Nanobody substitutions against an alphaproteobacterial endonuclease domain

The surface this nanobody covers on its target, an endonuclease domain-containing protein from Alphaproteobacteria, centres on a short strand running into a loop with two consecutive prolines. A helical face with an exposed phenylalanine lies to one side, and a mixed patch of histidine, tyrosine, isoleucine and basic residues to the other.

Target sequence: MYEFAKAMRNDPTDAEYRLWYHLSNRQLLNHKFRRQHPIPPYIVDFCCIEKKIIIELDGGQHAEDGHAIYDKKRDEFLKNAGYDVIRFWNQEVMKNIDSVIETILYKLEHKY

Starting nanobody sequence: EVQLVESGGGLVQAGGSLRLSCVASGITIEDRLLAWYRQPPGNERDWVATIVKRFTEYADSVKGRFTVSRDNAKNTLYLQMNSLEPEDTATYYCWDDEEEIWGQGTLVTVSS

Predicted complex (target, then binder):
Amino acid sequence: MYEFAKAMRNDPTDAEYRLWYHLSNRQLLNHKFRRQHPIPPYIVDFCCIEKKIIIELDGGQHAEDGHAIYDKKRDEFLKNAGYDVIRFWNQEVMKNIDSVIETILYKLEHKY
Amino acid sequence: EVQLVESGGGLVQAGGSLRLSCVASGITIEDRLLAWYRQPPGNERDWVATIVKRFTEYADSVKGRFTVSRDNAKNTLYLQMNSLEPEDTATYYCWDDEEEIWGQGTLVTVSS
Repeated sequence: MYEFAKAMRNDPTDAEYRLWYHLSNRQLLNHKFRRQHPIPPYIVDFCCIEKKIIIELDGGQHAEDGHAIYDKKRDEFLKNAGYDVIRFWNQEVMKNIDSVIETILYKLEHKY
Repeated sequence: EVQLVESGGGLVQAGGSLRLSCVASGITIEDRLLAWYRQPPGNERDWVATIVKRFTEYADSVKGRFTVSRDNAKNTLYLQMNSLEPEDTATYYCWDDEEEIWGQGTLVTVSS
């Protein structure tokens, strides 16, 4: 039997929409976030240009199992452009959104 | 008012070279993330090159032939285009990440 509800909970699109619901319309300390922002050659999931903060959502397993492949070249490039990259697993957004938002607020308050 | 103004385009034979300029006003280009894009006739804009501080990235189609650079004293971004091919025919635009602005474009036509 096919389980739509389970697939939707783990869909990266669902996590992106959930986080965007909280980021949009300057809801976090009056800062504007953008979705799918170009920093060529790359495109990032969410970006606050004013504070130089990038938020990336990562699909797949939780970080503790260590299987994610780190793109050192991409991260160095974004850091050299002045951006601070914050990563969350999709499951963190779906299950722990309040903690995700608190982390983002902390970065917004302490990035000069 | 922040503006980017491209120049240096023109007609060139295949195998030739051109140097494009993008003069910025209203911002200082030092350390900023700046990019070149191009729009072939009847097509979408394609990324060409990015520069931030001393770091550069290039689209595969132009690697080894094009070089992006900047002159902070003249507040000008350059694109040196060598070994030009007819497929390089396009309007070339410069772009600034922080202000999210484009120049008006400069047309490059490469004849066979």

All structures and changes in binding described here are computed, and none has been confirmed by measurement. Numbering is sequential along each chain and follows no antibody scheme.

At the start, binder framework residues Y37 and W47 gather with W95 of CDR3 around the target's prolines, P38, P40 and P41. From CDR2, T50 hydrogen-bonds to the P40 backbone, while V52, F55 and E57 cover target F77, N80 and A81. The acidic CDR3 residues D97, E98 and E100 face target R34, H37, I49 and Y83. This design is the first running best, and each mutant is built on the running best of the moment.

1. By the model's reckoning, the E57D mutant is a far weaker binder than the running best. Binder E57 lies against target P41 and F77 and forms a salt bridge with K73. Aspartate keeps the charge but is a methylene shorter, and the mutant cannot be placed reliably on the target. Lost reach may be the trouble, at least with the neighbouring residues as they stand.

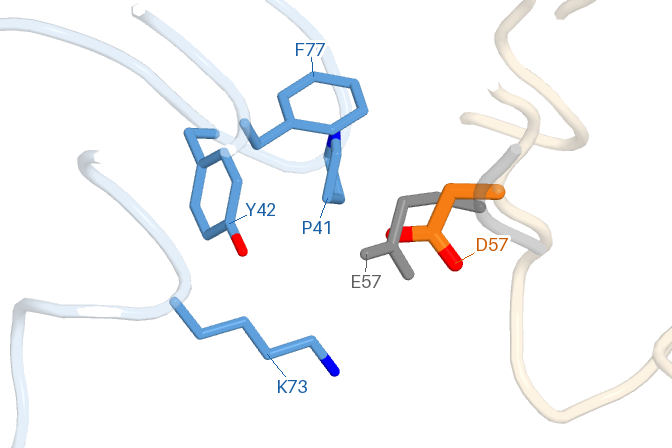
E57D beside target P41, Y42, K73 and F77, with the old side chain gray, the new one orange and target residues blue. Only one of the repeated predictions is pictured each time, with dashes for its possible hydrogen bonds; a bond that most other predictions lack is treated as absent in the text.

2. Carrying T50F, the nanobody is predicted to bind much more weakly than the running best. Binder T50 touches target F77 while hydrogen-bonding to the P40 backbone. Phenylalanine has no hydroxyl and is probably too large for the space between loop and helix. No dependable complex emerges.

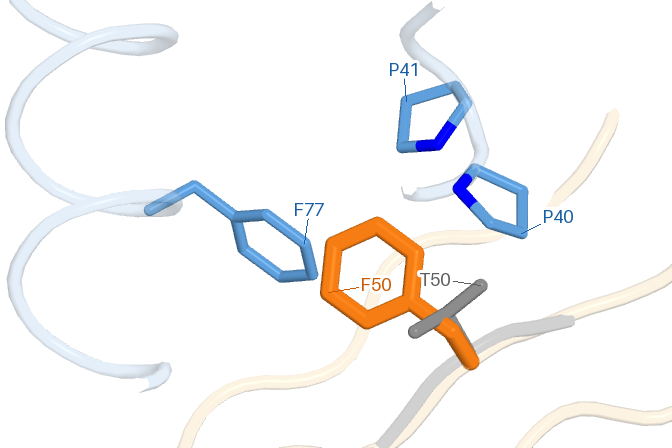
T50F superposed on the earlier design's pose, with target P40, P41 and F77.

3. As a result of T50R, a great deal of predicted affinity is lost. Arginine can donate hydrogen bonds, but its donors sit at the end of a long chain, presumably ill placed for the target P40 backbone that threonine meets at close range. The binding geometry becomes uncertain, and T50 stays.

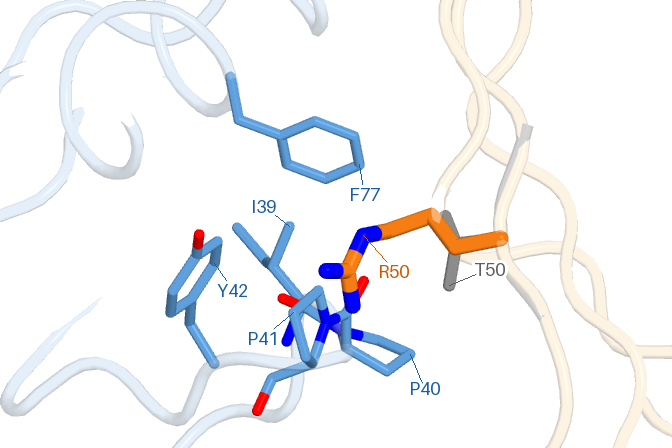
T50R overlaid on the earlier pose, among target I39, P40, P41, Y42 and F77.

4. The model rates the D97Y mutant about as good a binder as the running best. Tyrosine preserves the aspartate's hydrogen bonds to target H37 and Y83 and lays its ring against both, and against I39. Elsewhere, binder W95 leaves target P38, binder E100 loses its packing against target R34, and binder K63 approaches the like-charged target K73. These changes may cancel, and the substitution is not kept.

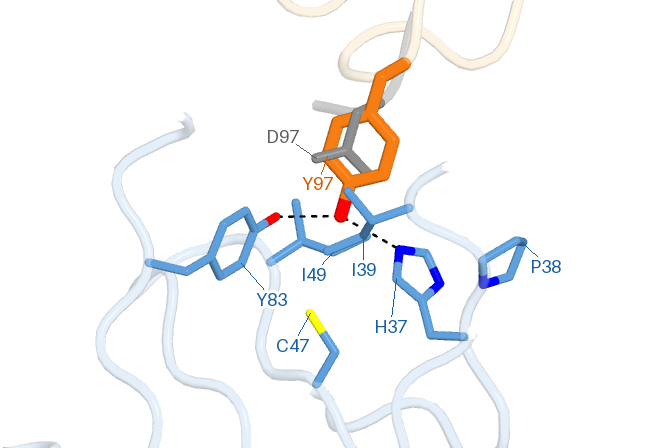
D97Y with target H37, P38, I39, C47, I49 and Y83.

5. With L33I+T50K, the binder is expected to be far weaker than the running best. Binder L33, in CDR1, only grazes target I39 and A81, whereas T50 holds the P40 backbone. Burying a long, charged lysine there is the likelier problem, but without a trustworthy structure or either single mutant, the blame cannot be apportioned.

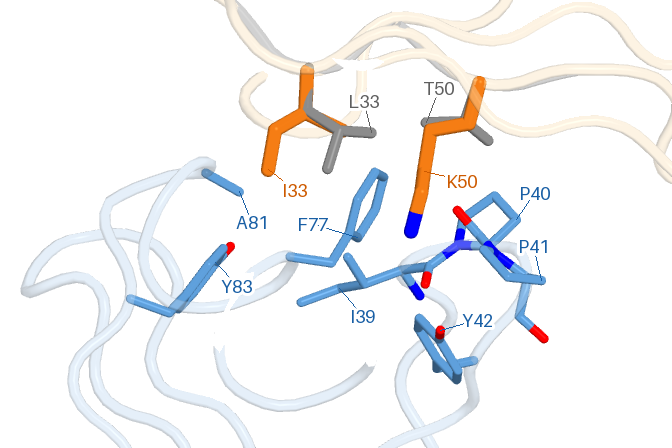
L33I+T50K placed on the earlier pose, near target I39, P40, P41, F77 and A81.

6. L33S brings a large loss of computed affinity. The leucine's glancing contacts with target I39 and A81 do not explain so large an effect, and the serine mutant has no well-defined bound position. Perhaps leucine shields the interface from water or supports the neighbouring binder loops.

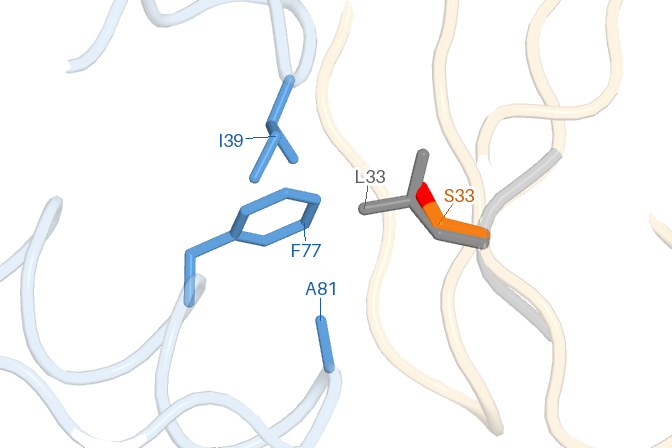
L33S facing target I39, F77 and A81.

7. In the model, the T50V mutant is a weaker binder than the running best. Valine is nearly threonine's shape and could in principle still touch target F77, but it has no hydroxyl to offer the P40 backbone. The complex is again uncertain. Since the loss is milder than with the large replacements, both size and hydrogen bonding appear to count.

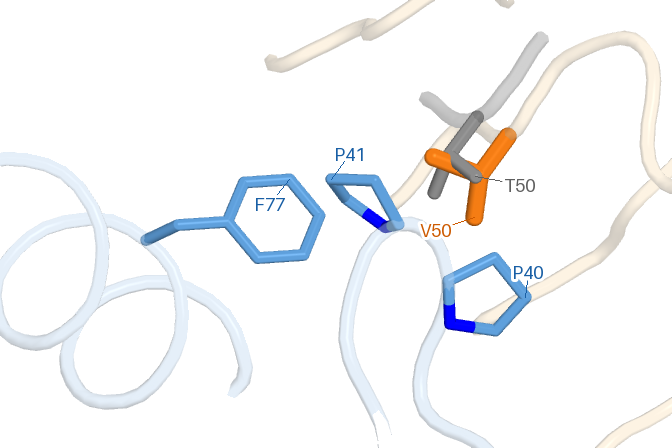
T50V next to target P40, P41 and F77.

8. Carrying V52L, the design is predicted to be a much weaker binder than the running best. Binder V52 rests on the target helix at F77 and A81. Leucine is also hydrophobic, yet yields no reliable arrangement, which suggests a snug fit with little room for a longer, differently branched side chain.

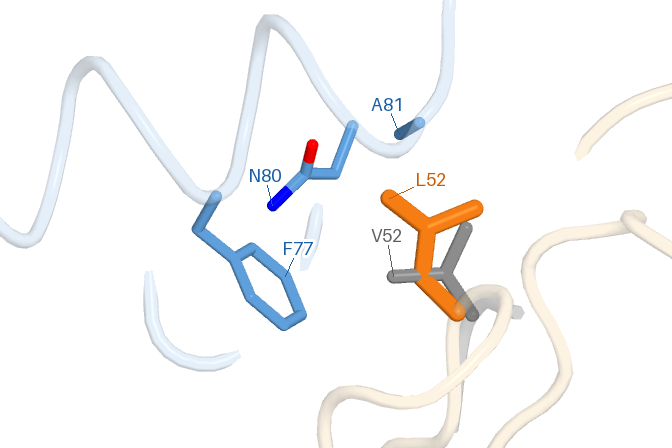
V52L superposed on the earlier pose, against target F77, N80 and A81.

9. As a result of E100A, modelled affinity toward the target is lost. Binder E100 stretches along target R34, H37 and I49 and pairs with the R34 charge. Alanine is too short to do either, and the mutant's placement is doubtful. Whether charge or covered surface matters more cannot be told from this truncation.

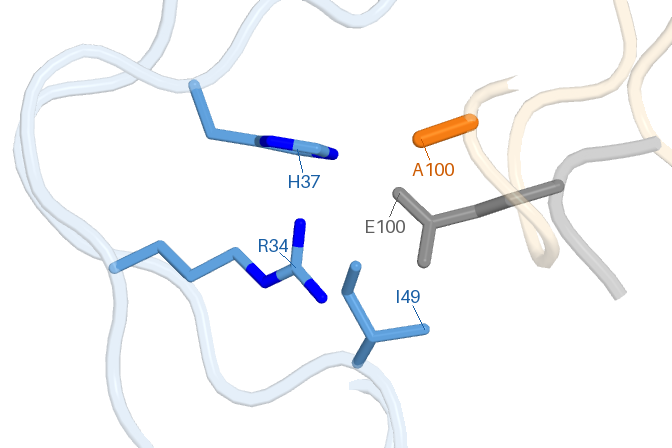
E100A with target R34, H37 and I49.

10. By the model's reckoning, the L33W+T50R mutant binds far more weakly than the running best. A bulky indole replaces the leucine that brushes target I39 and A81, and the threonine bonded to target P40 is gone. No convincing complex results. T50R is very damaging alone, so all we learn about tryptophan is that it brings no rescue.

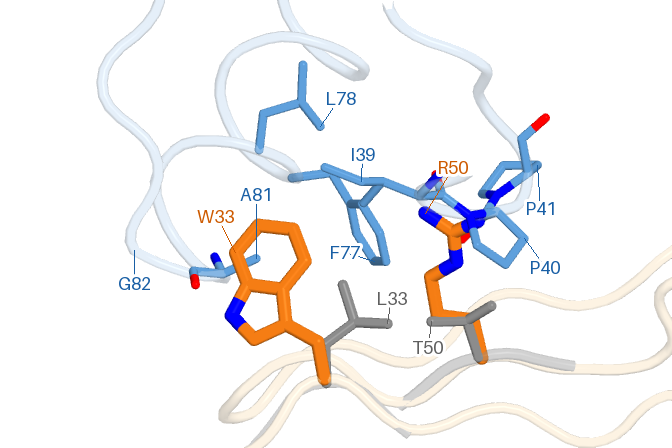
L33W+T50R overlaid on the earlier pose, with target I39, P40, P41, F77, L78 and A81.

11. Carrying D97L+E100L, the nanobody is predicted to bind more strongly than the running best. Binder L97 gives up the hydrogen bonds to target H37 and Y83 and leans on I39. Binder L100 keeps target I49 but drops H37 and the R34 salt bridge. Meanwhile binder E98 pairs with target K52, and binder W95 slips off target P38. Matching leucines to isoleucines, with less charge to desolvate, plausibly outweighs the lost polar bonds, though neither substitution can be credited alone. Both go forward in the new running best.

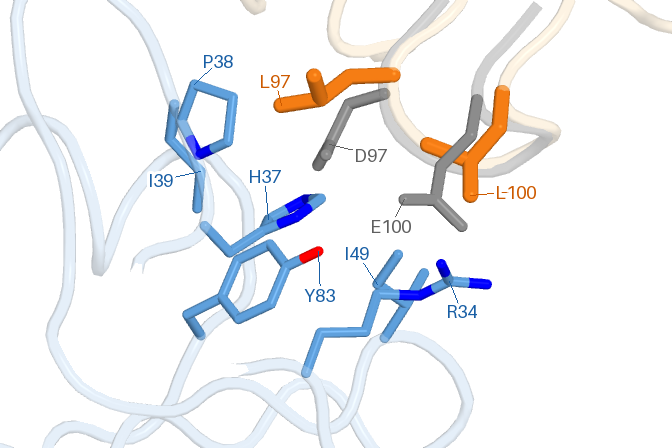
D97L+E100L among target R34, H37, P38, I39, I49 and Y83.

12. With L33T, predicted affinity falls. In the running best, binder L33 now reaches target F77, whereas threonine only skims A81. Contacts appear elsewhere, from binder Y37, W95 and L97 to target M1, P40 and Y83 respectively, but evidently do not compensate. Together with L33S, this argues against a small polar residue here, and L33 is retained.

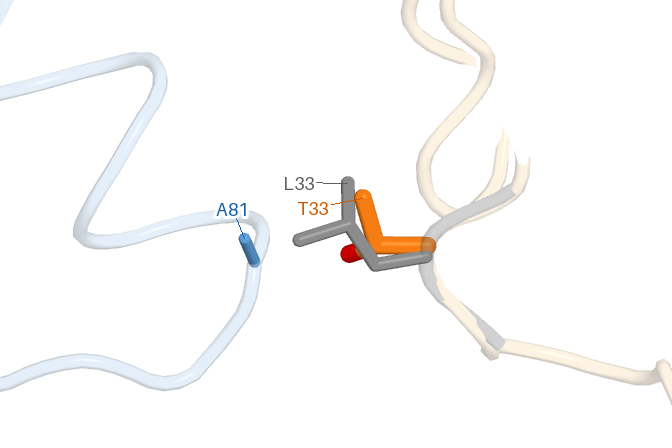
L33T near target A81, with the old binder laid onto the new pose.

13. The model makes the T50Y mutant a far weaker binder than the running best. Tyrosine has a hydroxyl, but at the far end of a ring that probably cannot fit where threonine meets target F77 and the P40 backbone. As with phenylalanine, no credible binding mode is found.

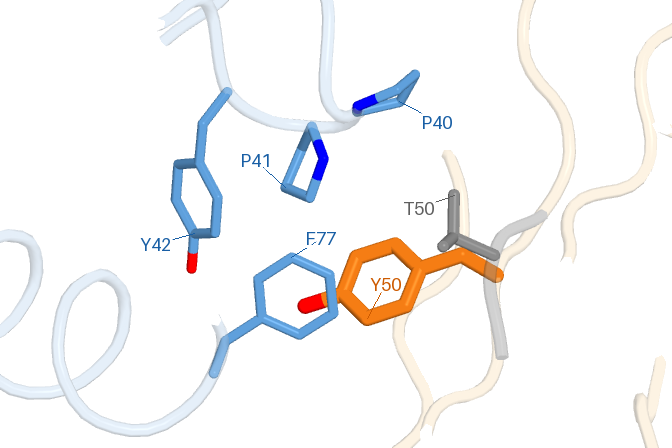
T50Y beside target P40, P41, Y42 and F77.

14. Carrying T50S+E57D, the binder is expected to be about level with the running best. Binder S50 keeps the hydrogen bond to target P40 and D57 still touches target P41, though both let go of F77. Binder L33 and W95 gain contact with target P40, and binder L97 with target Y83. Serine fits the idea that position 50 needs a small hydroxyl-bearing residue. E57D may be tolerated this time because the running best already lacks the salt bridge to target K73, or because serine lets the interface adjust. Neither substitution is carried forward.

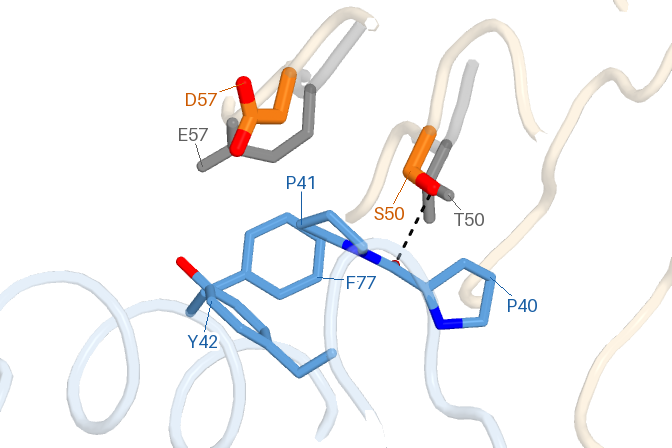
T50S+E57D with target P40, P41, Y42 and F77.

15. As a result of L100W, computed affinity is essentially neither gained nor lost. The indole lies on target H37 and P38, where leucine touched I49. Binder W95 gains target P40, but the salt bridge from binder E98 to target K52 goes, as does a hydrogen bond from binder K53 to the target N80 backbone. It looks like an even trade, and L100 stays.

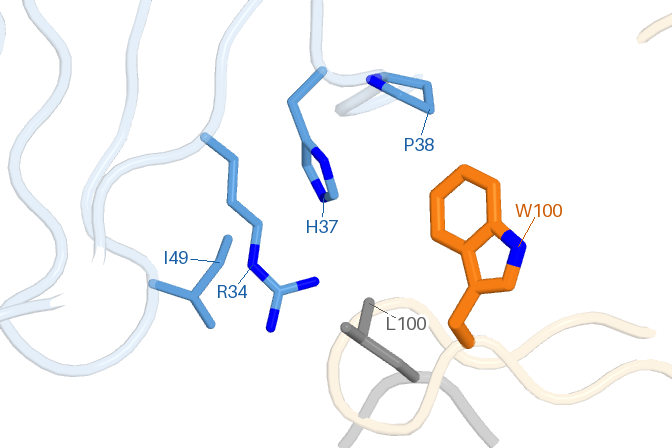
L100W alongside target R34, H37, P38 and I49.

16. By the model's reckoning, the L97E mutant is a far stronger binder than the running best. Glutamate exchanges the leucine's contact with target I39 for hydrogen bonds to H37 and Y83, and also nestles against both rings. Binder W95 regains target P38 and P40, although binder K53 and E98 lose their links to target N80 and K52. The original aspartate bonded to the same partners without that packing, so the extra methylene probably lets glutamate do both. Tyrosine also did both, but in a different background and with W95 drawn off P38. This mutant becomes the running best.

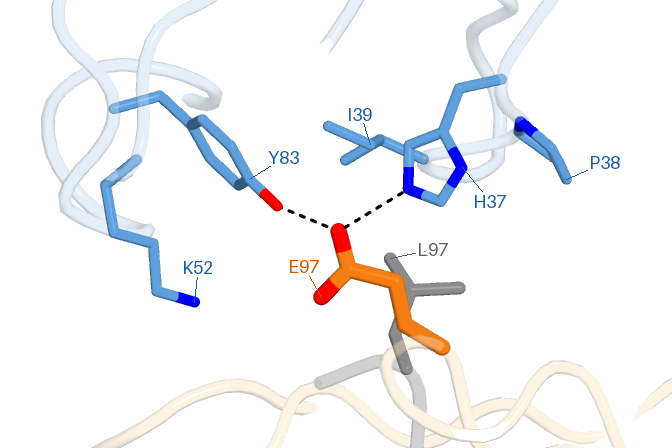
L97E with target H37, P38, I39, K52 and Y83.

17. Carrying F55T, the nanobody is predicted to bind more tightly than the running best. Binder F55 merely rests against target N80, whereas threonine hydrogen-bonds to it and touches F77. Binder K53 recovers its bond to the N80 backbone, and binder L33 meets F77 as T50 loses that contact. A small polar residue seems to suit the asparagine better and may let CDR2 settle against the helix. The substitution is kept.

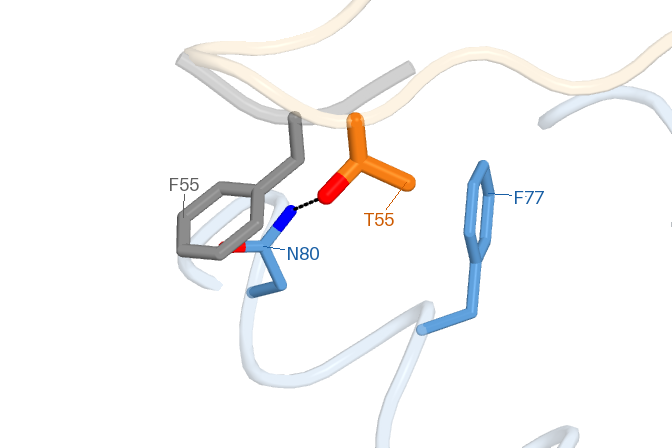
F55T next to target F77 and N80.

The best design overall is F55T+D97E+E100L relative to the start, with position 97 reached by way of leucine. It is predicted to bind far more strongly than the starting nanobody, and its interface is modelled with confidence.

Final sequence: EVQLVESGGGLVQAGGSLRLSCVASGITIEDRLLAWYRQPPGNERDWVATIVKRTTEYADSVKGRFTVSRDNAKNTLYLQMNSLEPEDTATYYCWDEEELIWGQGTLVTVSS

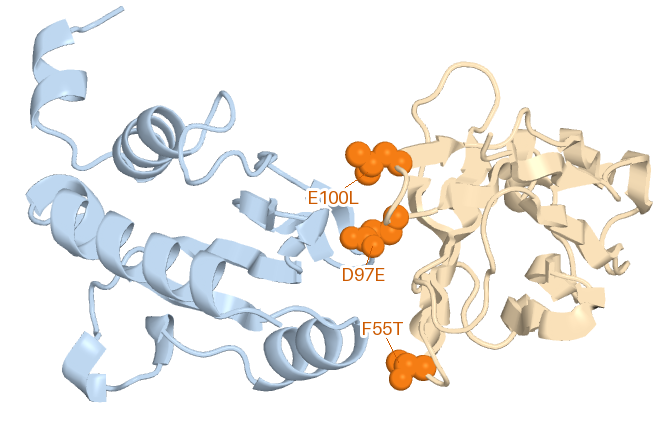
The whole final complex, with the target pale blue, the binder pale orange and the side chains that differ from the start as orange spheres.

The predictions favor a binder that cups the target's prolines with aromatic residues, here Y37, W47 and W95, although these were never varied. Beside them, binder position 50 needs a small side chain with a hydroxyl for the target P40 backbone: threonine, or serine in the one pairing tried. Over target F77 and A81, the models prefer the moderately sized hydrophobic side chains of binder L33 and V52, with T55 hydrogen-bonding to target N80 and glutamate the safer choice at binder position 57.

In CDR3, the largest predicted gain comes from E97, which both bonds to and lies against target H37 and Y83. Binder position 100 seems to need bulk more than charge, with leucine and tryptophan serving about equally. The changes to avoid in the binder are aromatic, long basic or hydroxyl-free residues at 50, a longer side chain at 52, small polar residues at 33 and truncation at 100.